# Antibody Fv variants against a staphylococcal DUF2977 protein

A phenylalanine in a loop near the N terminus stood out among the charged side chains of the target, a DUF2977 domain-containing protein from Staphylococcus. This loop formed one part of the site engaged by an antibody Fv, and a largely helical stretch formed most of the remainder. All structures here were predicted by computer, and all outcomes were calculated from their interfaces rather than measured.

Target sequence: MEFQNEDENRNDELKLTLNDKDEVVGYAIIGGISGQIGVSYEKAPANFVDVFSPKYFLYKKGEFEINPDYKEPTNEM

Starting Fv: VH: QVQLKESGPGLVAPSQSLSITCTVSGFSLTLFDVHWVRQPPGKGLEWLGVISHNEKTDYNSALMSRLSINRDNSKSQVFLKLNSLQTDDTAIYYCARGDFFRRLLLEYWGQGTLVTVSA VL: DIQMTQSPASLSASVGETVTITCRASENIDKKLAWYQHKQGKSPQLLVYNADRLAEGVPSRFSGSGSGTQFSLKINSLQPEDFGSYYCQHYRSLPATFGGGTKLEIK

Computed backbone of the complex, before any changes:
């Protein structure tokens, strides 16, 4: 067993929630919900968790891309 | 912003113990593993050990009888202790954060601290 | 333990040349291999992971390749800032061992 899978609760794959525009709106390493897709952890950029925000990444054709349409959230009143 | 910084004693006598503190910021020790790596003068990088997010430890087998790694989450600090120092323990010591997914991959490194073991 | 054998130990090249550094694992590590750059006076910096994926901010003149036991790092159009040491490292299992390093000197 690899060190990366030491925790028995961690999924074998990274679970992603995508919307209709292929935008990554959520992810899970433990558990998951219906409709998520599983991808290899090796596909995720090394800075994934440091920069992740809903819609920041696209997942298309088996690869992550930075979403060219991404706009940082603004504080709302 | 992810940062790690080592603080060590500089000069230590042989047979004594080395203590180095890694102070981290920009992430939680309860979510990420912290590794220790050293580089003796003129030599390559040597992996020393790791403390996992759940406090499990693993050590380089060549050093495991003398080496311990601990942490204090409330201070955001990881501690390296190496006992029974010899002159060949002279090195720059680094702490590094393991990647969240590929936990043995070392994306963020501290600046390093030189420790000289000399009489 | 998985041992990493890196070659050459040192290399001299001119600005604009292309260089290749190799790394061999003592057993199959799939693509779980990283390359680090270590410039004197600085901390090591991740260049490549998963054998061929560039870390954030790494220039495209760097490329990695390989799978299984044989891996390479290629630097196209060598620049003055590329001098320093390069290390491979497997992240397949504990302990995560490094290759012996390659010192790249600019002629």
């Amino acid at each position: 067993m690899e060190f990366q899978n030491e925790d028995e609760n961690r999924n074998d794959e990274l679970k992603l929630t995508l919307n209709d525009k292929d935008e990554v709106v959520g992810y899970a390493i433990i558990g998951g919900i219906s409709g998520q897709i599983g991808v290899s952890y090796e596909k995720a950029p090394a800075n994934f968790v440091d920069v992740f925000s809903p819609k920041y990444f696209l997942y298309k054709k088996g690869e992550f891309e930075i979403n060219p349409d991404y706009k940082e959230p603004t504080n709302e009143m | 912003q992810v940062q790690l910084k080592e603080s060590g004693p500089g000069l230590v006598a042989p047979s004594q113990s080395l203590s180095i503190t890694c102070t981290v910021s920009g992430f939680s020790l309860t979510l990420f593993d912290v590794h220790w790596v050293r580089q003796p003068p003129g030599k390559g990088l040597e992996w020393l050990g790791v403390i996992s997010h759940n406090e499990k430890t693993d050590y380089n087998s060549a050093l495991m009888s003398r080496l311990s790694i601990n942490r204090d989450n409330s201070k955001s600090q990881v501690f390296l202790k190496l006992n029974s120092l010899q002159t060949d323990d002279t090195a720059i010591y680094y702490c590094a954060r393991g990647d969240f997914f590929r936990r043995l991959l070392l994306e963020y490194w501290g600046q390093g601290t030189l420790v000289t073991v000399s009489a | 333990d998985i041992q990493m054998t890196q070659s050459p130990a040192s290399l001299s090249a001119s600005v604009g040349e292309t260089v290749t550094i190799t790394c061999r694992a003592s057993e199959n590590i799939d693509k779980k291999l990283a390359w680090y750059q270590h410039k004197q006076g600085k901390s090591p910096q991740l260049l490549v992971y998963n054998a061929d994926r560039l870390a954030e901010g790494v220039p495209s003149r760097f490329s990695g390749s390989g799978s299984g036991t044989q891996f390479s790092l290629k630097i196209n159009s060598l620049q003055p800032e590329d001098f320093g040491s390069y290390y491979c490292q497997h992240y397949r299992s504990l302990p995560a061992t490094f290759g012996g390093g390659t010192k790249l000197e600019i002629k």

Antibody residues carry the prefix VH or VL and are numbered sequentially along each chain; residues without a prefix belong to the target. In the starting model, target F3 lay against side chains from both antibody chains, while CDR-H3 reached from that loop to the stretch between Y41 and D50. Each variant was made from, and compared with, the working design, meaning the best design up to that point.

## CDR-H2 and the middle of CDR-H3

VH N54K left predicted binding essentially unchanged. The original asparagine in CDR-H2 only grazed target E6, whereas the lysine lay against that residue and hydrogen-bonded to its backbone. VH D33 also came close to the like charge of E6, which may have offset the new contact. The starting Fv remained the working design.

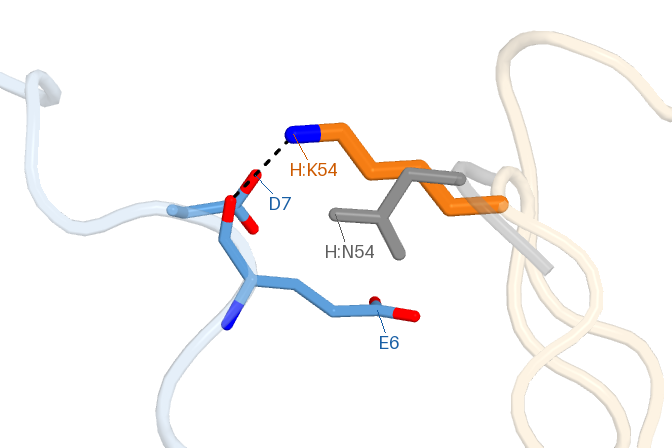
VH N54K beside target E6 and D7, with the old side chain in gray, the new one in orange and target residues in blue. In every panel, a dashed line is a polar contact in that particular model; only those that persist from model to model count as bonds in the text.

VH F101N with VL R53Y was predicted to weaken binding greatly and was not kept. VH F101, in CDR-H3, had occupied a hydrophobic pocket formed by target L14, I29, Y41, A44, F48 and V49. VL R53, in CDR-L2, had formed a salt bridge with E63 while sitting near the like charge of K43. The variant could not be placed reliably on the target. A small polar amide seemed a poor substitute for a buried ring, but the two changes could not be judged separately.

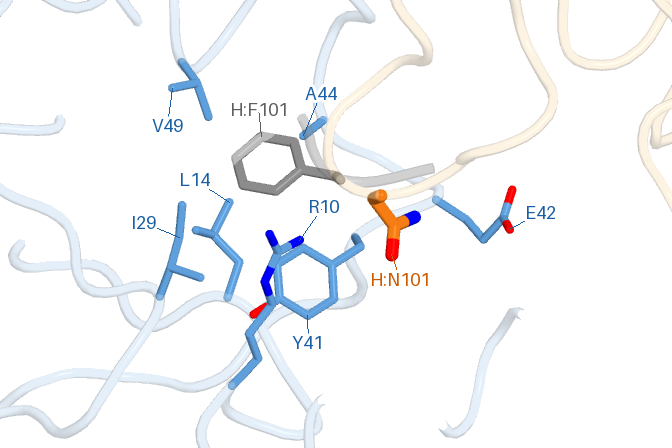
VH F101N among target residues including L14, I29, Y41 and V49.

VH R102Y with VL R53Y also came out far behind in the prediction. In the working design, VH R102 rested against target E42 and hydrogen-bonded to the backbone of A44 and P45. No dependable pose emerged to show what the tyrosines did. Removing two positive charges near the acidic E42 and E63 may have contributed, and both arginines were retained.

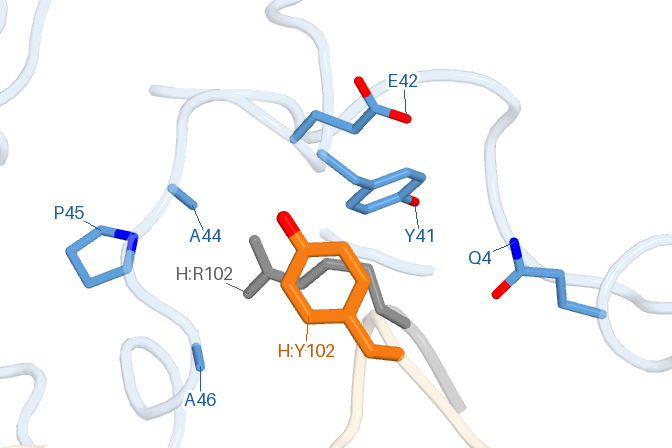
VH R102Y with nearby target residues, including E42, A44, P45 and A46.

## The CDR3 loops along the helical stretch

Predicted affinity was lower for VH R97Q/E107P, which altered both ends of CDR-H3. VH R97 had made a salt bridge with target D50, while VH E107 had touched A46 and placed its own negative charge near D50. The variant's pose was uncertain. Any relief from removing the glutamate may have been outweighed by the lost salt bridge or by proline's constraint on the backbone. Neither change was carried forward.

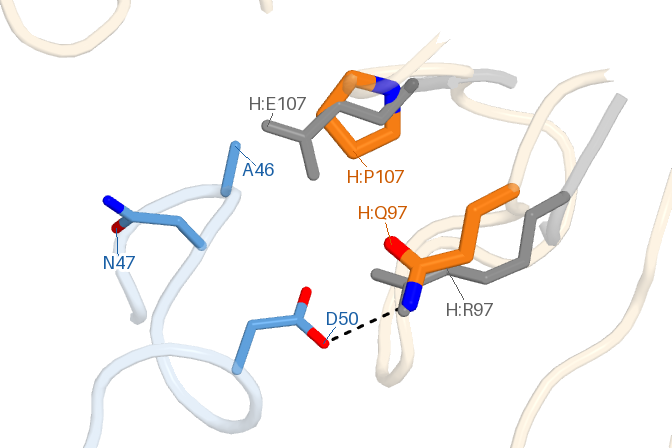
VH R97Q/E107P opposite target A46, N47 and D50.

VL Y91S was predicted to weaken binding and was set aside. This CDR-L3 tyrosine had formed a hydrogen bond with target E42. Serine also carries a hydroxyl, but holds it much closer to the backbone and probably could not span the same gap. Without a reliable model of the variant complex, that explanation remained an inference.

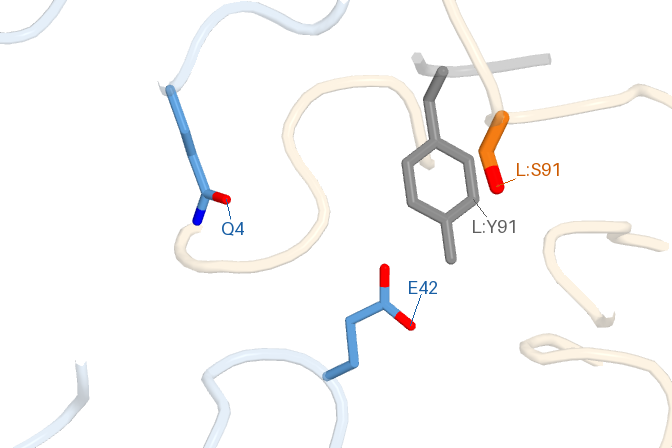
VL Y91S near target Q4 and E42.

VH F101Y came out behind the working design in the prediction. The change added only a hydroxyl to the ring in the hydrophobic pocket, yet the Fv no longer had a well-defined position on the target. A buried hydroxyl needs both space and a hydrogen-bond partner, and the pocket may have lacked one or both. The phenylalanine stayed.

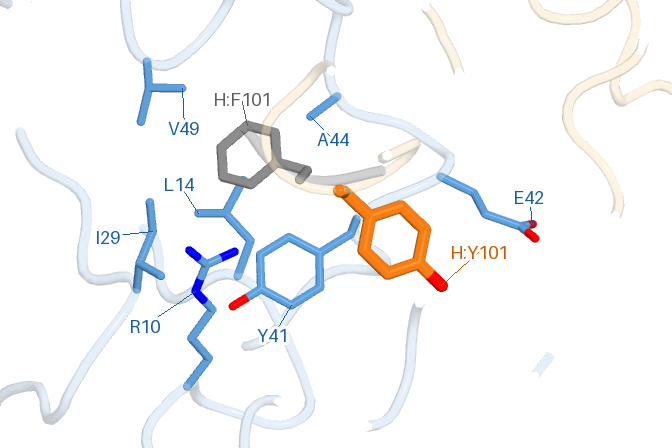
VH F101Y shown with target residues including L14, I29, Y41, A44 and V49.

With VH R102S/R103Y, predicted binding was much weaker, and the pair was rejected. The adjacent arginines had served different parts of the site: VH R102 held the backbone of target A44 and P45, while VH R103 lay against F3, hydrogen-bonded to its backbone and paired with E6. Replacing both removed a possible repulsion between VH R103 and target R10, but plausibly loosened both attachments. The pose was too uncertain to assign new contacts.

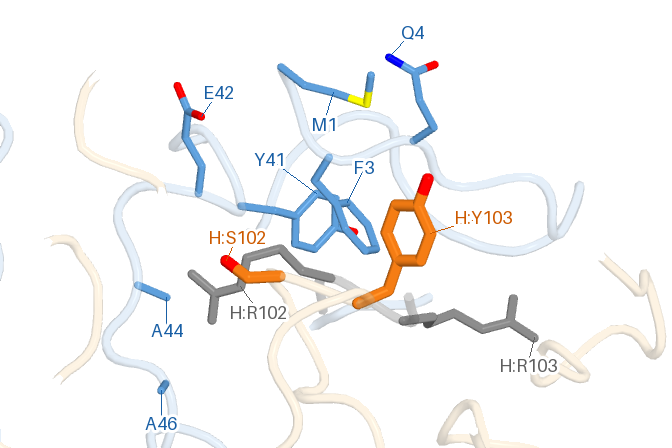
VH R102S/R103Y with target residues including F3, Q4, E42 and A44.

VH D99S was predicted to strengthen binding. Both the aspartate and the serine at this CDR-H3 position only brushed target A46, so direct contacts did not explain the gain. Elsewhere, VH E107 came to rest against N47, VL E56 hydrogen-bonded to N47, and VL R53 bonded to the backbone of K43. In exchange, VH F32 left V49, and the hydrogen bonds from VH F100 to R10 and from VH R102 to P45 disappeared. Removing a negative charge near an acidic target may have helped, as may a shift in the loop. The variant became the working design.

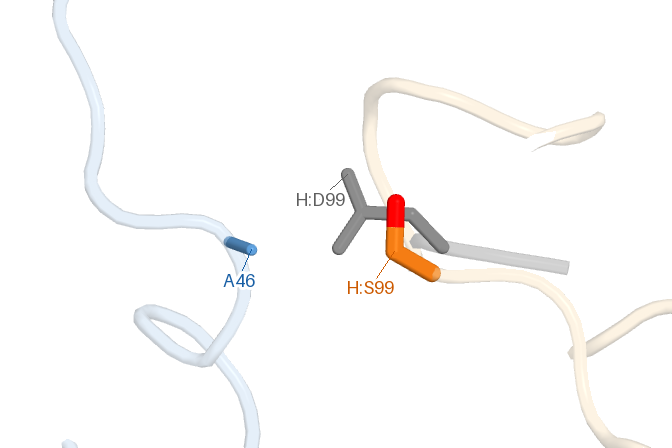
VH D99S next to target A46.

## The VH loops and the target's N-terminal segment

VH D33Y/R102Y fell far behind this new working design in the prediction. VH D33, in CDR-H1, had touched target F3, but its replacement found no consistent partner. VH Y102 kept the arginine's hydrogen bonds to the backbone of E42 and A44, added one to Y41 and lay against E42 and A46, but could not preserve the salt bridge that the arginine now made with E42. The loss of that charge pair, the lost F3 contact or the added bulk could each have been responsible. Both changes were dropped.

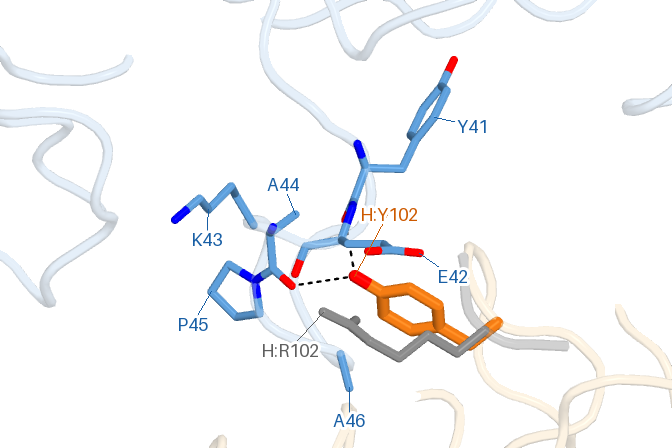
VH R102Y alongside the target segment from Y41 to A46.

Predicted affinity was higher for VH N54K/D58A, and both CDR-H2 changes joined VH D99S in the working design. The lysine again lay against target E6, and the alanine touched F3, where the aspartate had made no lasting contact. In addition, VH H53 hydrogen-bonded to D7, VH R103 formed a salt bridge with D7, and VH F100 settled against R10. A more positive CDR-H2 plausibly suited the acidic E6 and D7. VH N54K alone had been neutral in the starting Fv, but VH D58A was never tested alone, so the gain could be assigned only to the pair.

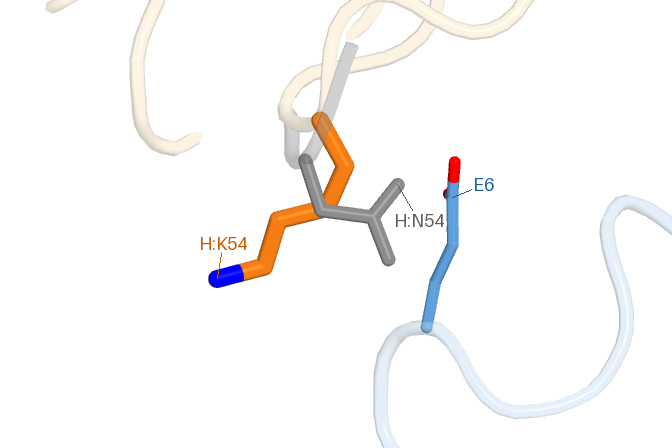
VH N54K next to target E6.

## CDR-H3 in and around the hydrophobic pocket

VH F101D sharply lowered predicted affinity and was discarded. The phenylalanine had still filled the pocket lined by target L14, I29, Y41, A44, F48 and V49, and the aspartate variant gave no trustworthy pose. A short carboxylate would be expected to leave much of that space empty, and to give up its surrounding water with no opposite charge to compensate.

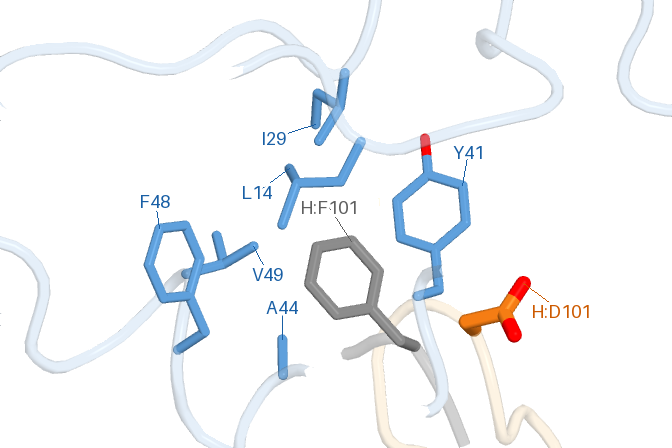
VH F101D among target L14, I29, Y41, A44, F48 and V49.

At the neighboring position, VH F100L made predicted binding weaker. The phenylalanine had spread across target R10, I29 and V49, whereas the leucine reached only V49. New contacts appeared from VH S99 to the A46 backbone, from VH R102 to E42 and from VH Y108 to D50, but did not make up the difference. The pocket's rim appeared to reward the breadth of a ring over a smaller hydrophobic group, and VH F100 was retained.

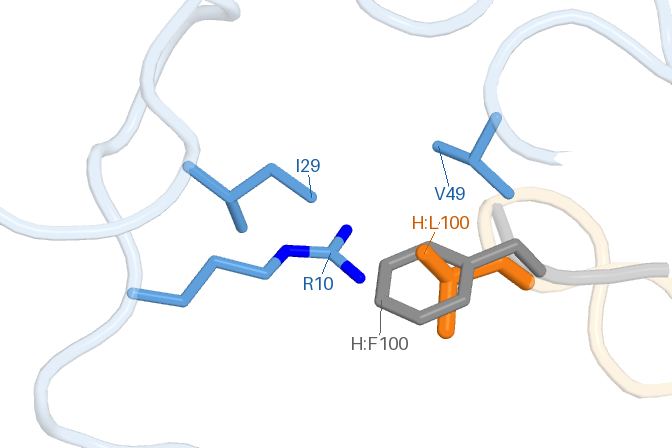
VH F100L facing target R10, I29 and V49.

VH L104P came out far behind in the prediction and was not adopted. The leucine, which had touched target F3 in the starting model, lay against E2 in the working design; the proline held no stable contact. Although VH R102 gained a salt bridge with E42, VH F100 lost R10, and VH E107 lost both its packing and its hydrogen bond at N47. Losses on either side of the change suggested that proline, with its restricted backbone and missing amide hydrogen, had reshaped CDR-H3.

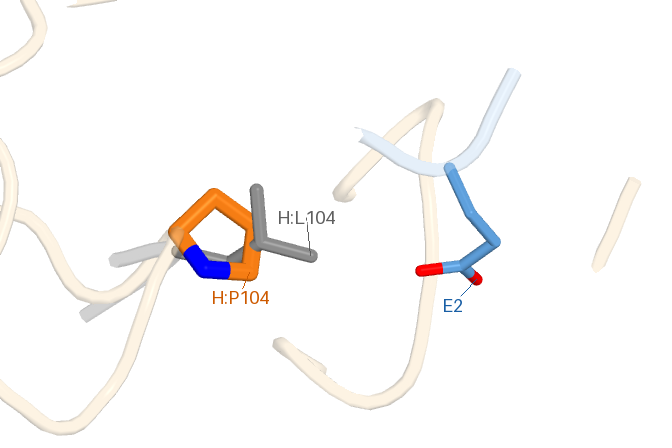
VH L104P near target E2.

With VH E107L, predicted binding was stronger. The glutamate had lain against target A46 and N47 and hydrogen-bonded to the N47 backbone, but its charge sat close to D50. Leucine kept the packing while giving up the hydrogen bond and the charge, and VH Y108 now touched D50. Relief of repulsion was the likely benefit. Unlike the earlier VH R97Q/E107P, this variant preserved the VH R97 salt bridge and introduced no proline. It became the working design.

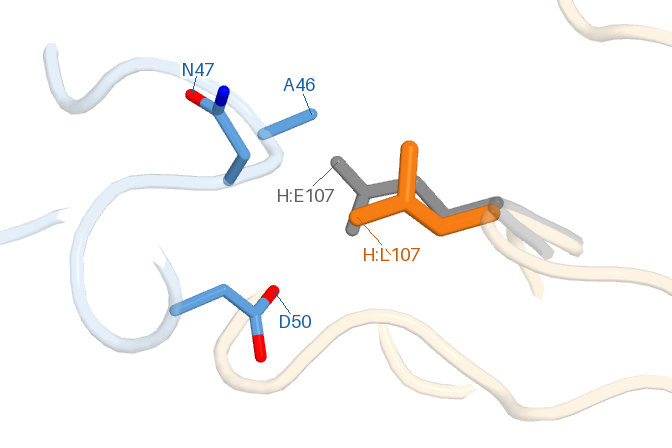
VH E107L opposite target A46, N47 and D50.

VH F101Y, tested again in this background, was once more predicted to weaken binding. The tyrosine touched only target Y41 and E42, losing the phenylalanine's contacts with L14, I29, A44, F48 and V49. VH S99 and VH R103 gained hydrogen bonds to the target backbone, but the salt bridges from VH R103 to D7 and from VL R53 to E63 were lost. The model supported the inference that the pocket accommodated a hydroxyl poorly, and the change was rejected.

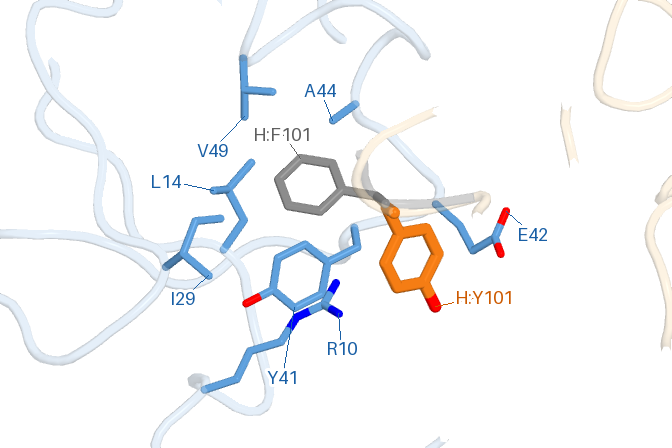
VH F101Y with target residues including I29, Y41, E42 and V49.

VH R102H came out about level in the prediction. The arginine had hydrogen-bonded to the backbone of target E42 and A44; histidine kept the A44 bond and lay against E42 and A46, while VH S99 gained a bond to the A46 backbone. Arginine therefore did not seem essential here, which cautioned against blaming its loss alone for the earlier double variants. The working design was left as it stood.

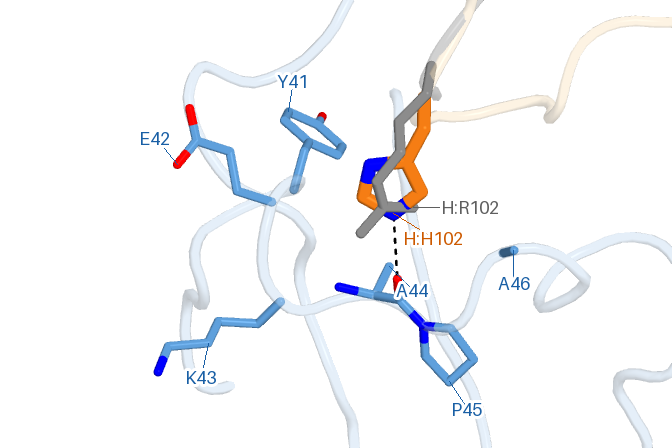
VH R102H alongside target Y41, E42, K43, A44, P45 and A46.

## The whole interface

The best design overall carried VH N54K/D58A/D99S/E107L with an unchanged VL. Its predicted binding was far stronger than that of the starting Fv, and its interface was modelled with confidence.

Final Fv: VH: QVQLKESGPGLVAPSQSLSITCTVSGFSLTLFDVHWVRQPPGKGLEWLGVISHKEKTAYNSALMSRLSINRDNSKSQVFLKLNSLQTDDTAIYYCARGSFFRRLLLLYWGQGTLVTVSA VL: DIQMTQSPASLSASVGETVTITCRASENIDKKLAWYQHKQGKSPQLLVYNADRLAEGVPSRFSGSGSGTQFSLKINSLQPEDFGSYYCQHYRSLPATFGGGTKLEIK

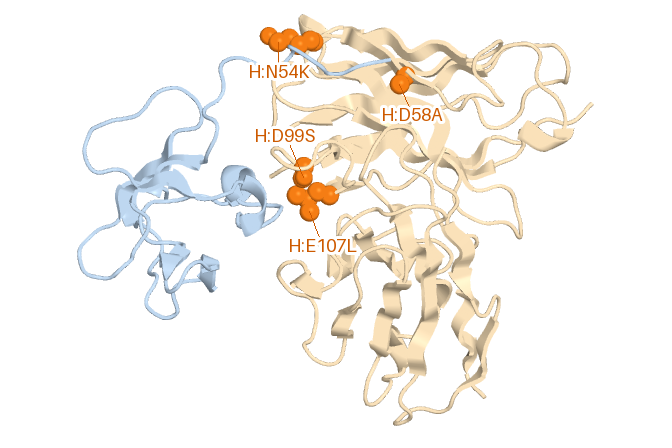
The final complex, with the target in pale blue, the Fv in pale orange and the side chains that differ from the start as orange spheres.

The predictions favored an interface centered on two phenylalanines: VH F101 in the hydrophobic pocket and VH F100 across its rim at target R10, I29 and V49. Beside them, VH position 102 accepted arginine or histidine, each bonding to the A44 backbone. In the final model, target F3 was enclosed by CDR-H2, VH R103 and VL L94. Basic side chains met the surrounding acids, with VH R103 at E6 and D7, VH R97 at D50, VL K32 at E42 and VL R53 at E63, although none of these was changed in isolation.

Every predicted gain included the replacement of an acidic VH side chain by a neutral one: alanine at 58 (together with lysine at 54), serine at 99 and leucine at 107. The predictions disfavored polar or charged groups at VH 101, even tyrosine's hydroxyl, as well as smaller side chains at VH 100 and VL 91 and proline at VH 104. On balance, they favored keeping the aromatic core and the shape of CDR-H3 while removing negative charge around them.